# Fitting a helical minibinder to a YqaJ domain

The target is a YqaJ viral recombinase domain-containing protein from Eumetazoa, and the sequence used here may be just one domain of it. Its binding site takes in the helical stretch at the C-terminus, parts of other helices and several nearby loops.

Target sequence: MLNSIFENQDLSKVKSINHGKMKEKIARMTYAHKMQNKQKHFAVFDAGITVSPSTPYLAASPDGKIFDPSGSSKYGLLEIKCPFSKKDETLEQAAADPNFYLKLNEDGNFYLKSEHRSGYFAQVQGQLALTGLEWCDFCVYLSQSNEMCVDRIYFDQDYWSQELFPKLKEFYMKHALPFLVEREHDI

The binder has 63 residues arranged in three helices, and it starts as: MSEEELRRRLREIFRELKPRAEKYFGPGAAAFAGKMPVTFYALARGLRRAAELFIEVVEEEER

A model of the two together, with the target as the first chain:
């Protein structure tokens, strides 16, 4: 009885994590095909980790890098989400949920809420700041309904400088550093 | 201390720090935001290799 309860809880977490990881490869291929139909020279590359000696404290690990020759800023980042809870819904159904991170605008385009508790907008902006690139394609793939949307999010310098970077600094100084000092013998 | 032991300790530090970062930034930004404190701390103590290992550990945990 008790083991069965714990196993069910663990299995639910594992299913959610495995779903996201397994479906990202499919989503990346679907995204590339969709975008190459619009622009045949469109390319997606593995991103790797962005680290430098001058900024080793922040590291970007996007899901991919993009070459899109359609505009003046040809290189961007790719971030893919495959939400387990919405995998069977249409994009319209998912975006109708006020607790979900996507919203549908008046032009019929789906976009990432910039202030949603998921933190995805902060993740995107932070990765753009570290890489120096101007945009990130935020791609949501609903794997059972086979629906996909892409929101091209541009770097927001004011958000980075006025909201995100100060909050990162505050987190370090007030919430992380005291914890690390207590554990200095572990490093 | 061996690199294997240091990697293990850094993994435990990240696992403890991650929930704090999630509270502050949300789950989507936690790995990004959590790298900063440990990396800064290690570099301030002259422990460059530990900072590099921590970044590797975070990327492993987020796969």
């Amino acid at each position: 009885m008790l083991n069965s309860i714990f196993e069910n809880q663990d299995l639910s977490k594992v299913k959610s994590i495995n779903h996201g990881k397994m479906k990202e490869k499919i989503a990346r291929m679907t995204y590339a095909h969709k975008m190459q139909n619009k622009q045949k020279h469109f390319a997606v590359f593995d991103a790797g980790i962005t680290v430098s000696p001058s900024t080793p404290y922040l590291a970007a690990s996007p899901d991919g890098k993009i070459f899109d020759p359609s505009g003046s800023s040809k290189y961007g980042l790719l971030e893919i989400k495959c939400p387990f809870s919405k995998k069977d819904e249409t994009l319209e159904q998912a975006a109708a949920d006020p607790n979900f991170y996507l919203k549908l605008n008046e032009d019929g385009n789906f976009y990432l809420k910039s202030e949603h508790r998921s933190g995805y907008f902060a993740q995107v902006q932070g990765q753009l700041a570290l890489t120096g690139l101007e945009w990130c394609d935020f791609c949501v793939y609903l794997s059972q309904s086979n629906e996909m949307c892409v929101d091209r999010i541009y770097f927001d310098q004011d958000y980075w400088s006025q909201e995100l970077f100060p909050k990162l600094k505050e987190f370090y100084m007030k919430h992380a550093l005291p914890f690390l000092v207590e554990r200095e013998h572990d490093i | 201390m061996s690199e294997e032991e240091l990697r293990r300790r850094l993994r435990e530090i990240f696992r403890e720090l991650k929930p704090r970062a999630e509270k502050y930034f949300g789950p989507g930004a936690a790995a990004f935001a959590g790298k900063m404190p440990v990396t800064f701390y290690a570099l301030a103590r002259g422990l460059r290799r530990a900072a590099e290992l921590f970044i590797e550990v975070v990327e492993e945990e987020e796969r």

Each trial makes one or two substitutions in the best design so far and is compared with that design. The structures and the direction of every binding change are computational predictions, unconfirmed by measurement.

## The middle of helix 2

The first trial, P37I, ranks far higher than the starting design and is carried forward. Proline and isoleucine both sit against the target's F171, Y172 and A176, so the partners alone don't explain the gain. Isoleucine may fill this hydrophobic patch more snugly, and it gives helix 2 the backbone NH that proline lacks. Contacts also shift elsewhere, with the binder's Y24 moving its hydrogen bond from the target's E170 to H175.

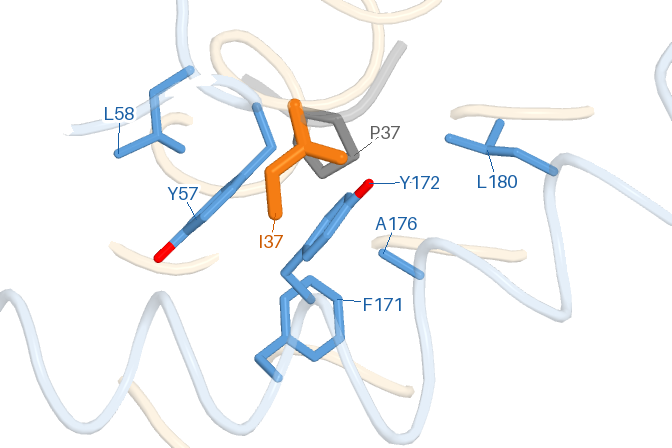
P37I near the target's F171, Y172 and A176, with the old binder overlaid on the new pose, the old side chain gray, the new one orange and target residues blue. Each close-up shows one of several predicted models, with close polar atoms joined by dashes; a bond that most other predictions lack is treated as absent in the text.

One turn earlier in the helix, A33I ranks lower and is dropped. Alanine only grazes the target's L168, whereas isoleucine presses against both L168 and F171. More contact need not mean a better fit: a bulky, branched side chain may crowd a spot where the helix has to lie close.

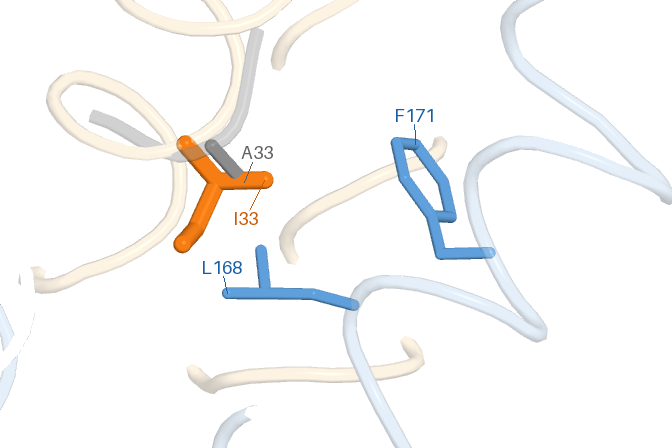
A33I beside the target's L168 and F171.

## The binder's C-terminus

R63F changes the binder's last residue, and the predicted effect is strongly negative, so arginine stays. Its salt bridge to the target's E24 gives way to a ring lying against S16, I17 and G20, plus a backbone hydrogen bond to K13. This fairly polar target surface may suit a flexible, charged side chain better, though the contacts don't account for so large a drop.

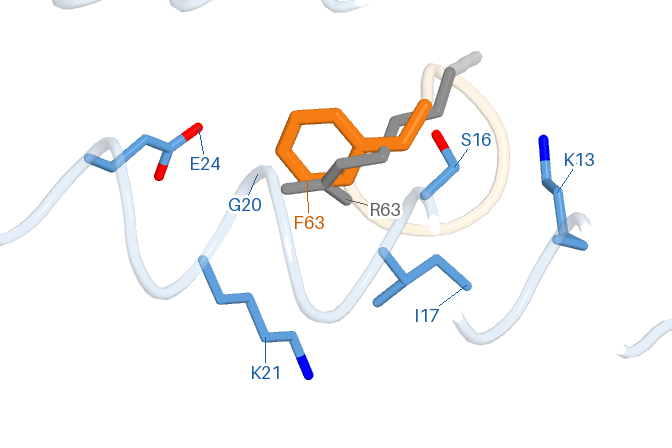
R63F with the target's K13, S16, I17, G20 and E24.

## Around the ends of helix 2

The next trial pairs G26S, in the loop before helix 2, with F40A, further along that helix. It ranks higher, and both substitutions join P37I in the best design so far. Glycine has no stable partner, while serine rests against the target's R117. Alanine keeps phenylalanine's contacts with the target's Y57, L58 and A59 but gives up V51 and P56. Serine may steady the binder's loop, or alanine may ease crowding against the target's loop. Neither is tested alone, so the credit can't be divided.

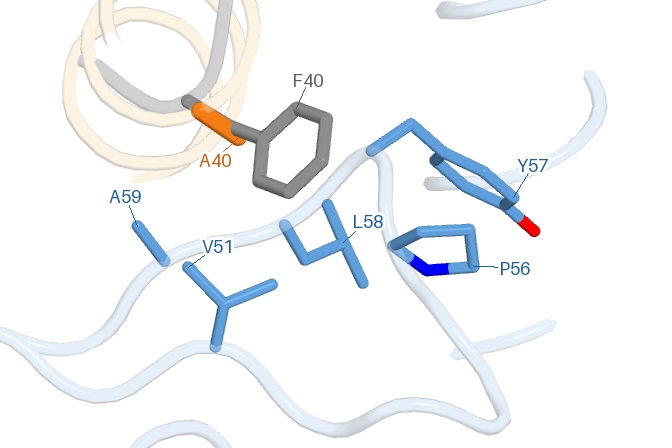
F40A against the target's V51, P56, Y57, L58 and A59.

Y41S, in helix 2, leaves the ranking about where it is and is not kept. Tyrosine lies against the target's L177 and L180, while serine only brushes L180. Losing a whole ring at no clear cost suggests that this packing contributes little.

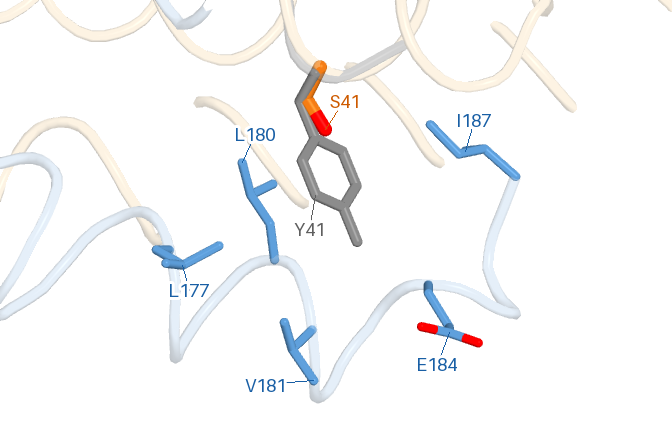
Y41S near the target's L177 and L180.

A turn further on, R45K has a roughly neutral predicted effect, and arginine remains. It leans on the target's E184 and hydrogen-bonds to its backbone, whereas lysine forms a salt bridge with the same glutamate. Either long, positive side chain seems able to serve this acidic partner.

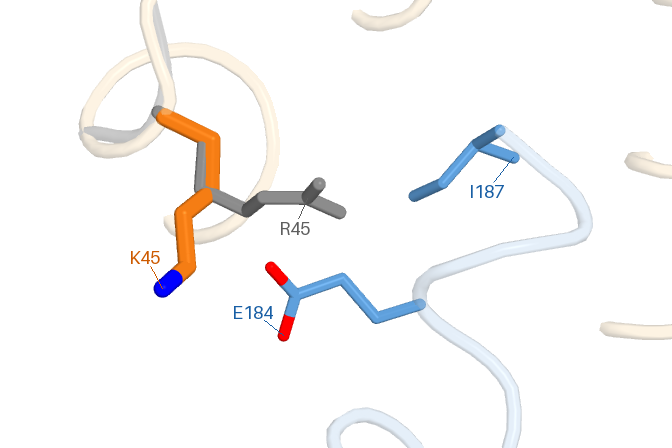
R45K beside the target's E184 and I187.

Back in the loop before helix 2, F25E ranks worse and is set aside. Phenylalanine nestles among the target's L164, K167, L168 and F171, but glutamate makes only glancing contact with L164 and K167. The binder's F32 also loses touch with the target's G126. The likely cost is lost hydrophobic packing, and the nearby lysine offers no salt bridge in return.

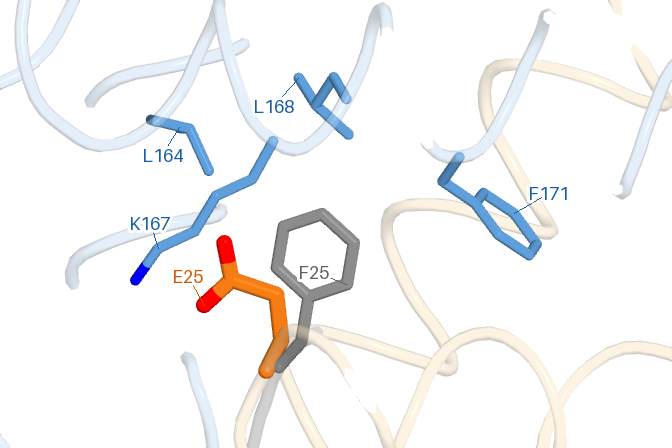
F25E among the target's L164, K167, L168 and F171.

## Along the helix faces

Combining F32D in helix 2 with E52F in helix 3 gives about the same rank, and neither is adopted. The binder's F32 spans the target's A122, Q123, G126 and Q127, of which aspartate keeps only Q123. Meanwhile, the new ring at position 52 turns a faint contact with the target's I49 into proper packing. A loss and a gain could be cancelling, or both could be minor.

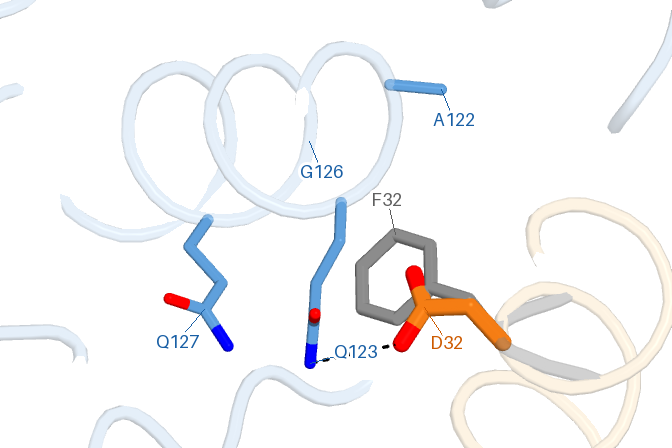
F32D with the target's A122, Q123, G126 and Q127.

Y41N ranks level with the best design so far, which keeps its tyrosine. Asparagine still reaches the target's L180 but lets go of L177. Together with the serine result, this suggests that position 41 has no particular need for an aromatic ring.

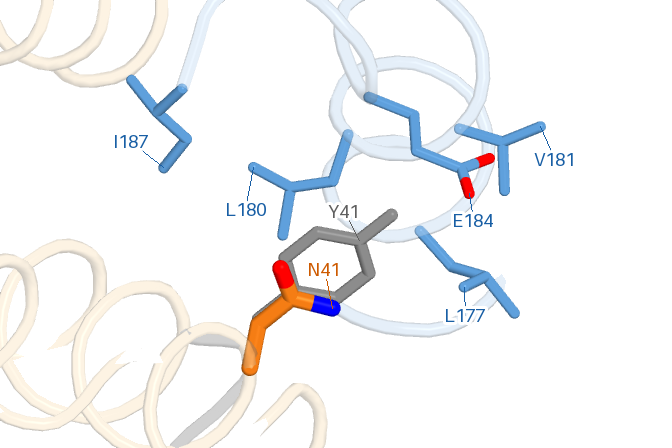
Y41N alongside the target's L177 and L180.

With K35V, in the middle of helix 2, the ranking hardly moves, and lysine stays. Lysine only skims the target's S61 and Q123, and valine finds no lasting partner, so there is probably little to lose. The binder's F32 and I37 also slip away from the target's G126 and L58, respectively, without an evident penalty.

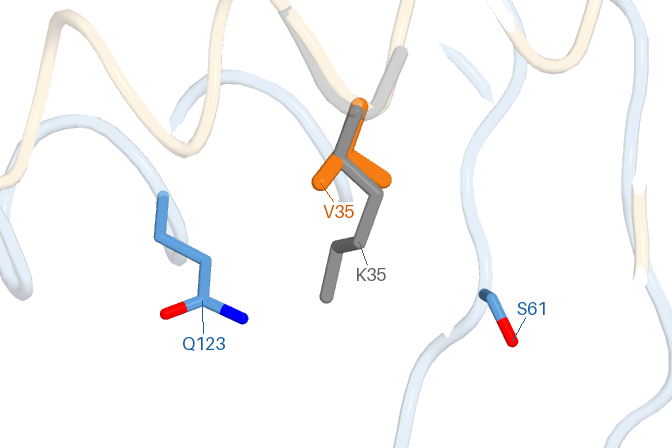
K35V near the target's S61 and Q123.

R20E in helix 1 comes together with I55L in helix 3. The predicted effect is about neutral, and the pair is not carried forward. Glutamate removes a positive charge from beside the target's R183, but exchanges packing against F179 for weak contact with F171 and H175. Leucine meets the target's I49 and S61 just as isoleucine does. Plausibly, the first substitution is an even trade and the second too conservative to matter.

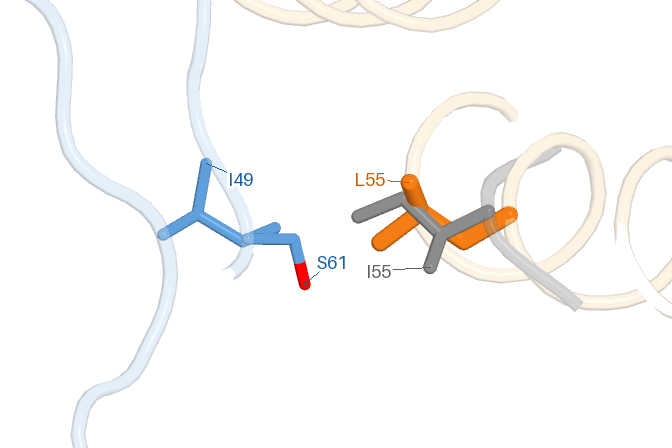
I55L against the target's I49 and S61.

In helix 2, F32E on its own ranks much the same, so phenylalanine remains. The ring's broad contact with the target's A122, Q123, G126 and Q127 narrows to Q123, now with a hydrogen bond. That polar interaction may make up for the lost packing. The same substitution ranks worse at binder position 25, where the surrounding target residues are more hydrophobic.

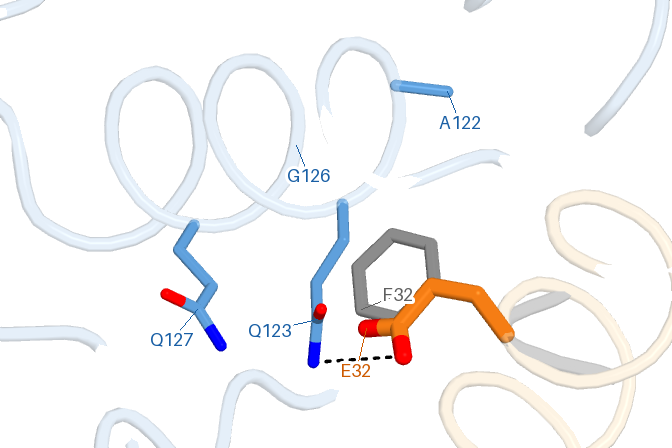
F32E facing the target's A122, Q123, G126 and Q127.

## Helices 1 and 2 at the target's C-terminal region

R9V, early in helix 1, makes no clear difference to the ranking and is left out. Valine stays against the target's D186 but cannot reproduce arginine's hydrogen bond to that residue's backbone. A bond so near the end of the target chain may be too exposed or mobile to be worth much.

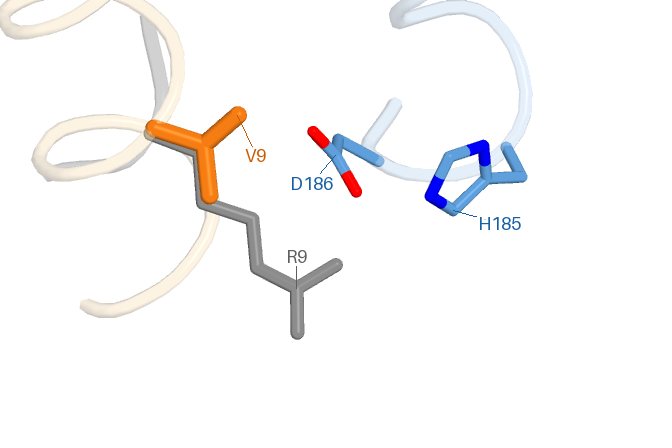
R9V next to the target's H185 and D186.

M36Y and I37P change adjacent residues in helix 2. The variant ranks far lower and is discarded. In the best design so far, M36 contacts the target's L58, A59 and L168 and shares a backbone hydrogen bond with A59, while I37 meets L58, F171, Y172 and A176.

The variant cannot be placed reliably on the target, so its contacts are unknown. Restoring proline undoes the first trial and is a likely contributor. Tyrosine might also be too bulky for methionine's place, but this trial cannot show that separately.

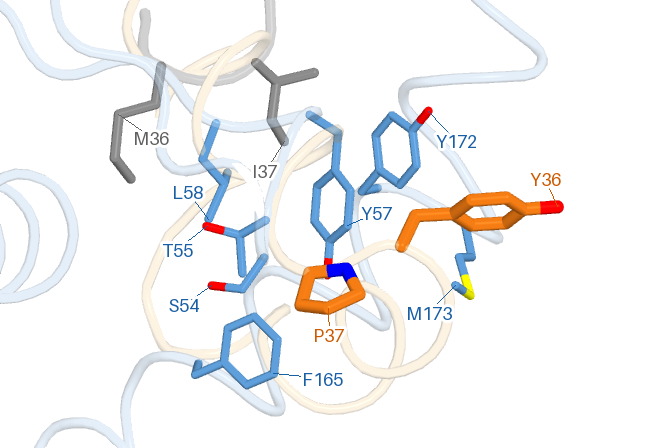
M36Y and I37P, with the variant overlaid on the earlier design's pose, near the target's Y57, L58, F165 and Y172.

For R20F in helix 1, the predicted effect is negligible, and arginine is retained. Phenylalanine settles against the target's H175 instead of F179 and removes the like-charge pairing with R183. Since neither this variant nor the one carrying R20E ranks higher, that repulsion is probably mild or offset by arginine's packing.

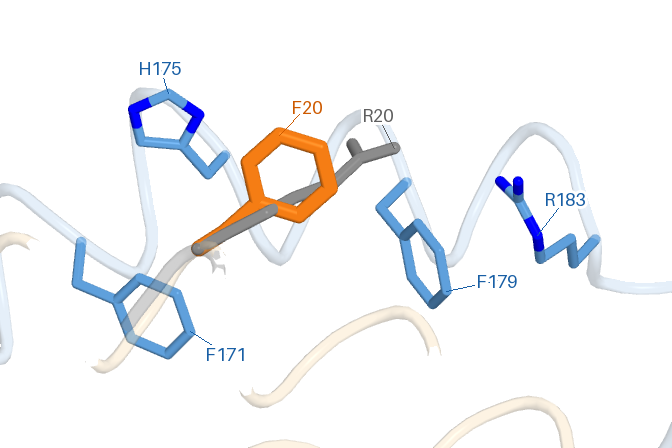
R20F with the target's F171, H175, F179 and R183.

At the end of helix 1, Y24H ranks on a par with the best design so far and is not taken up. Histidine preserves the packing against the target's F171 and H175 and the hydrogen bond to H175. It loses E170 but gains a backbone hydrogen bond to K167. A smaller polar ring appears to do much the same job.

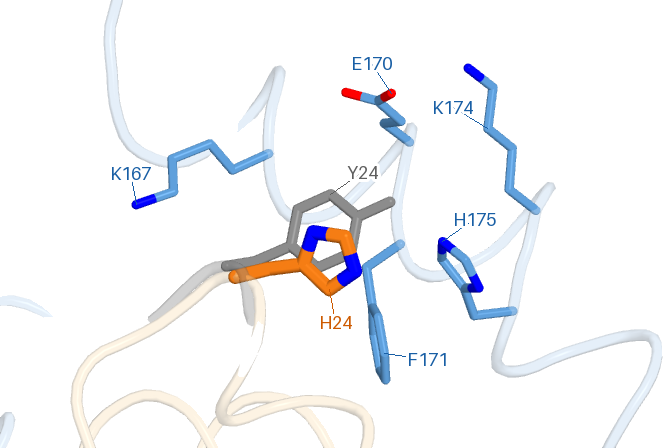
Y24H beside the target's K167, E170, F171 and H175.

## The whole interface

The best design overall carries G26S, P37I and F40A. It ranks far higher than the start, and its interface is predicted with confidence.

Final sequence: MSEEELRRRLREIFRELKPRAEKYFSPGAAAFAGKMIVTAYALARGLRRAAELFIEVVEEEER

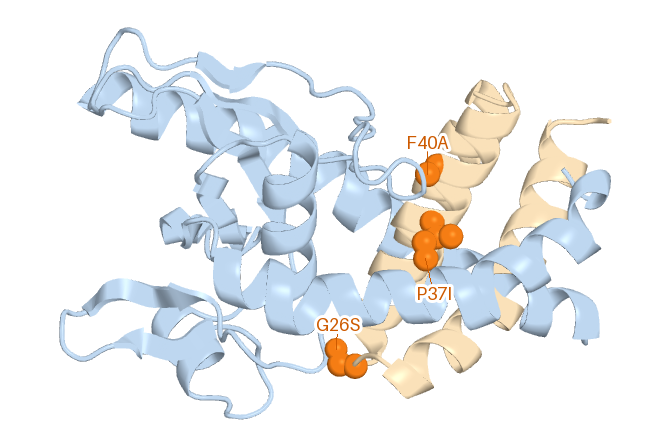
The final complex, with the target pale blue, the binder pale orange and the side chains from G26S, P37I and F40A as orange spheres.

The predictions favor a binder that covers the hydrophobic surface around the target's L168, F171, Y172 and A176. The clearest evidence is for a branched hydrophobic side chain at binder position 37 and a large nonpolar one, here phenylalanine, at 25. The binder's L17, A21 and M36 also line this surface in the model, though none is tested alone. Serine at 26 and alanine at 40, both facing target loops, are favored as a pair.

Binder positions 9, 20, 32, 35 and 41 tolerate quite different side chains, while 24 accepts either polar ring tried and 45 either arginine or lysine. The choices to avoid, according to the predictions, are proline at 37, glutamate at 25, the bulk of isoleucine at 33 and phenylalanine in place of the terminal arginine.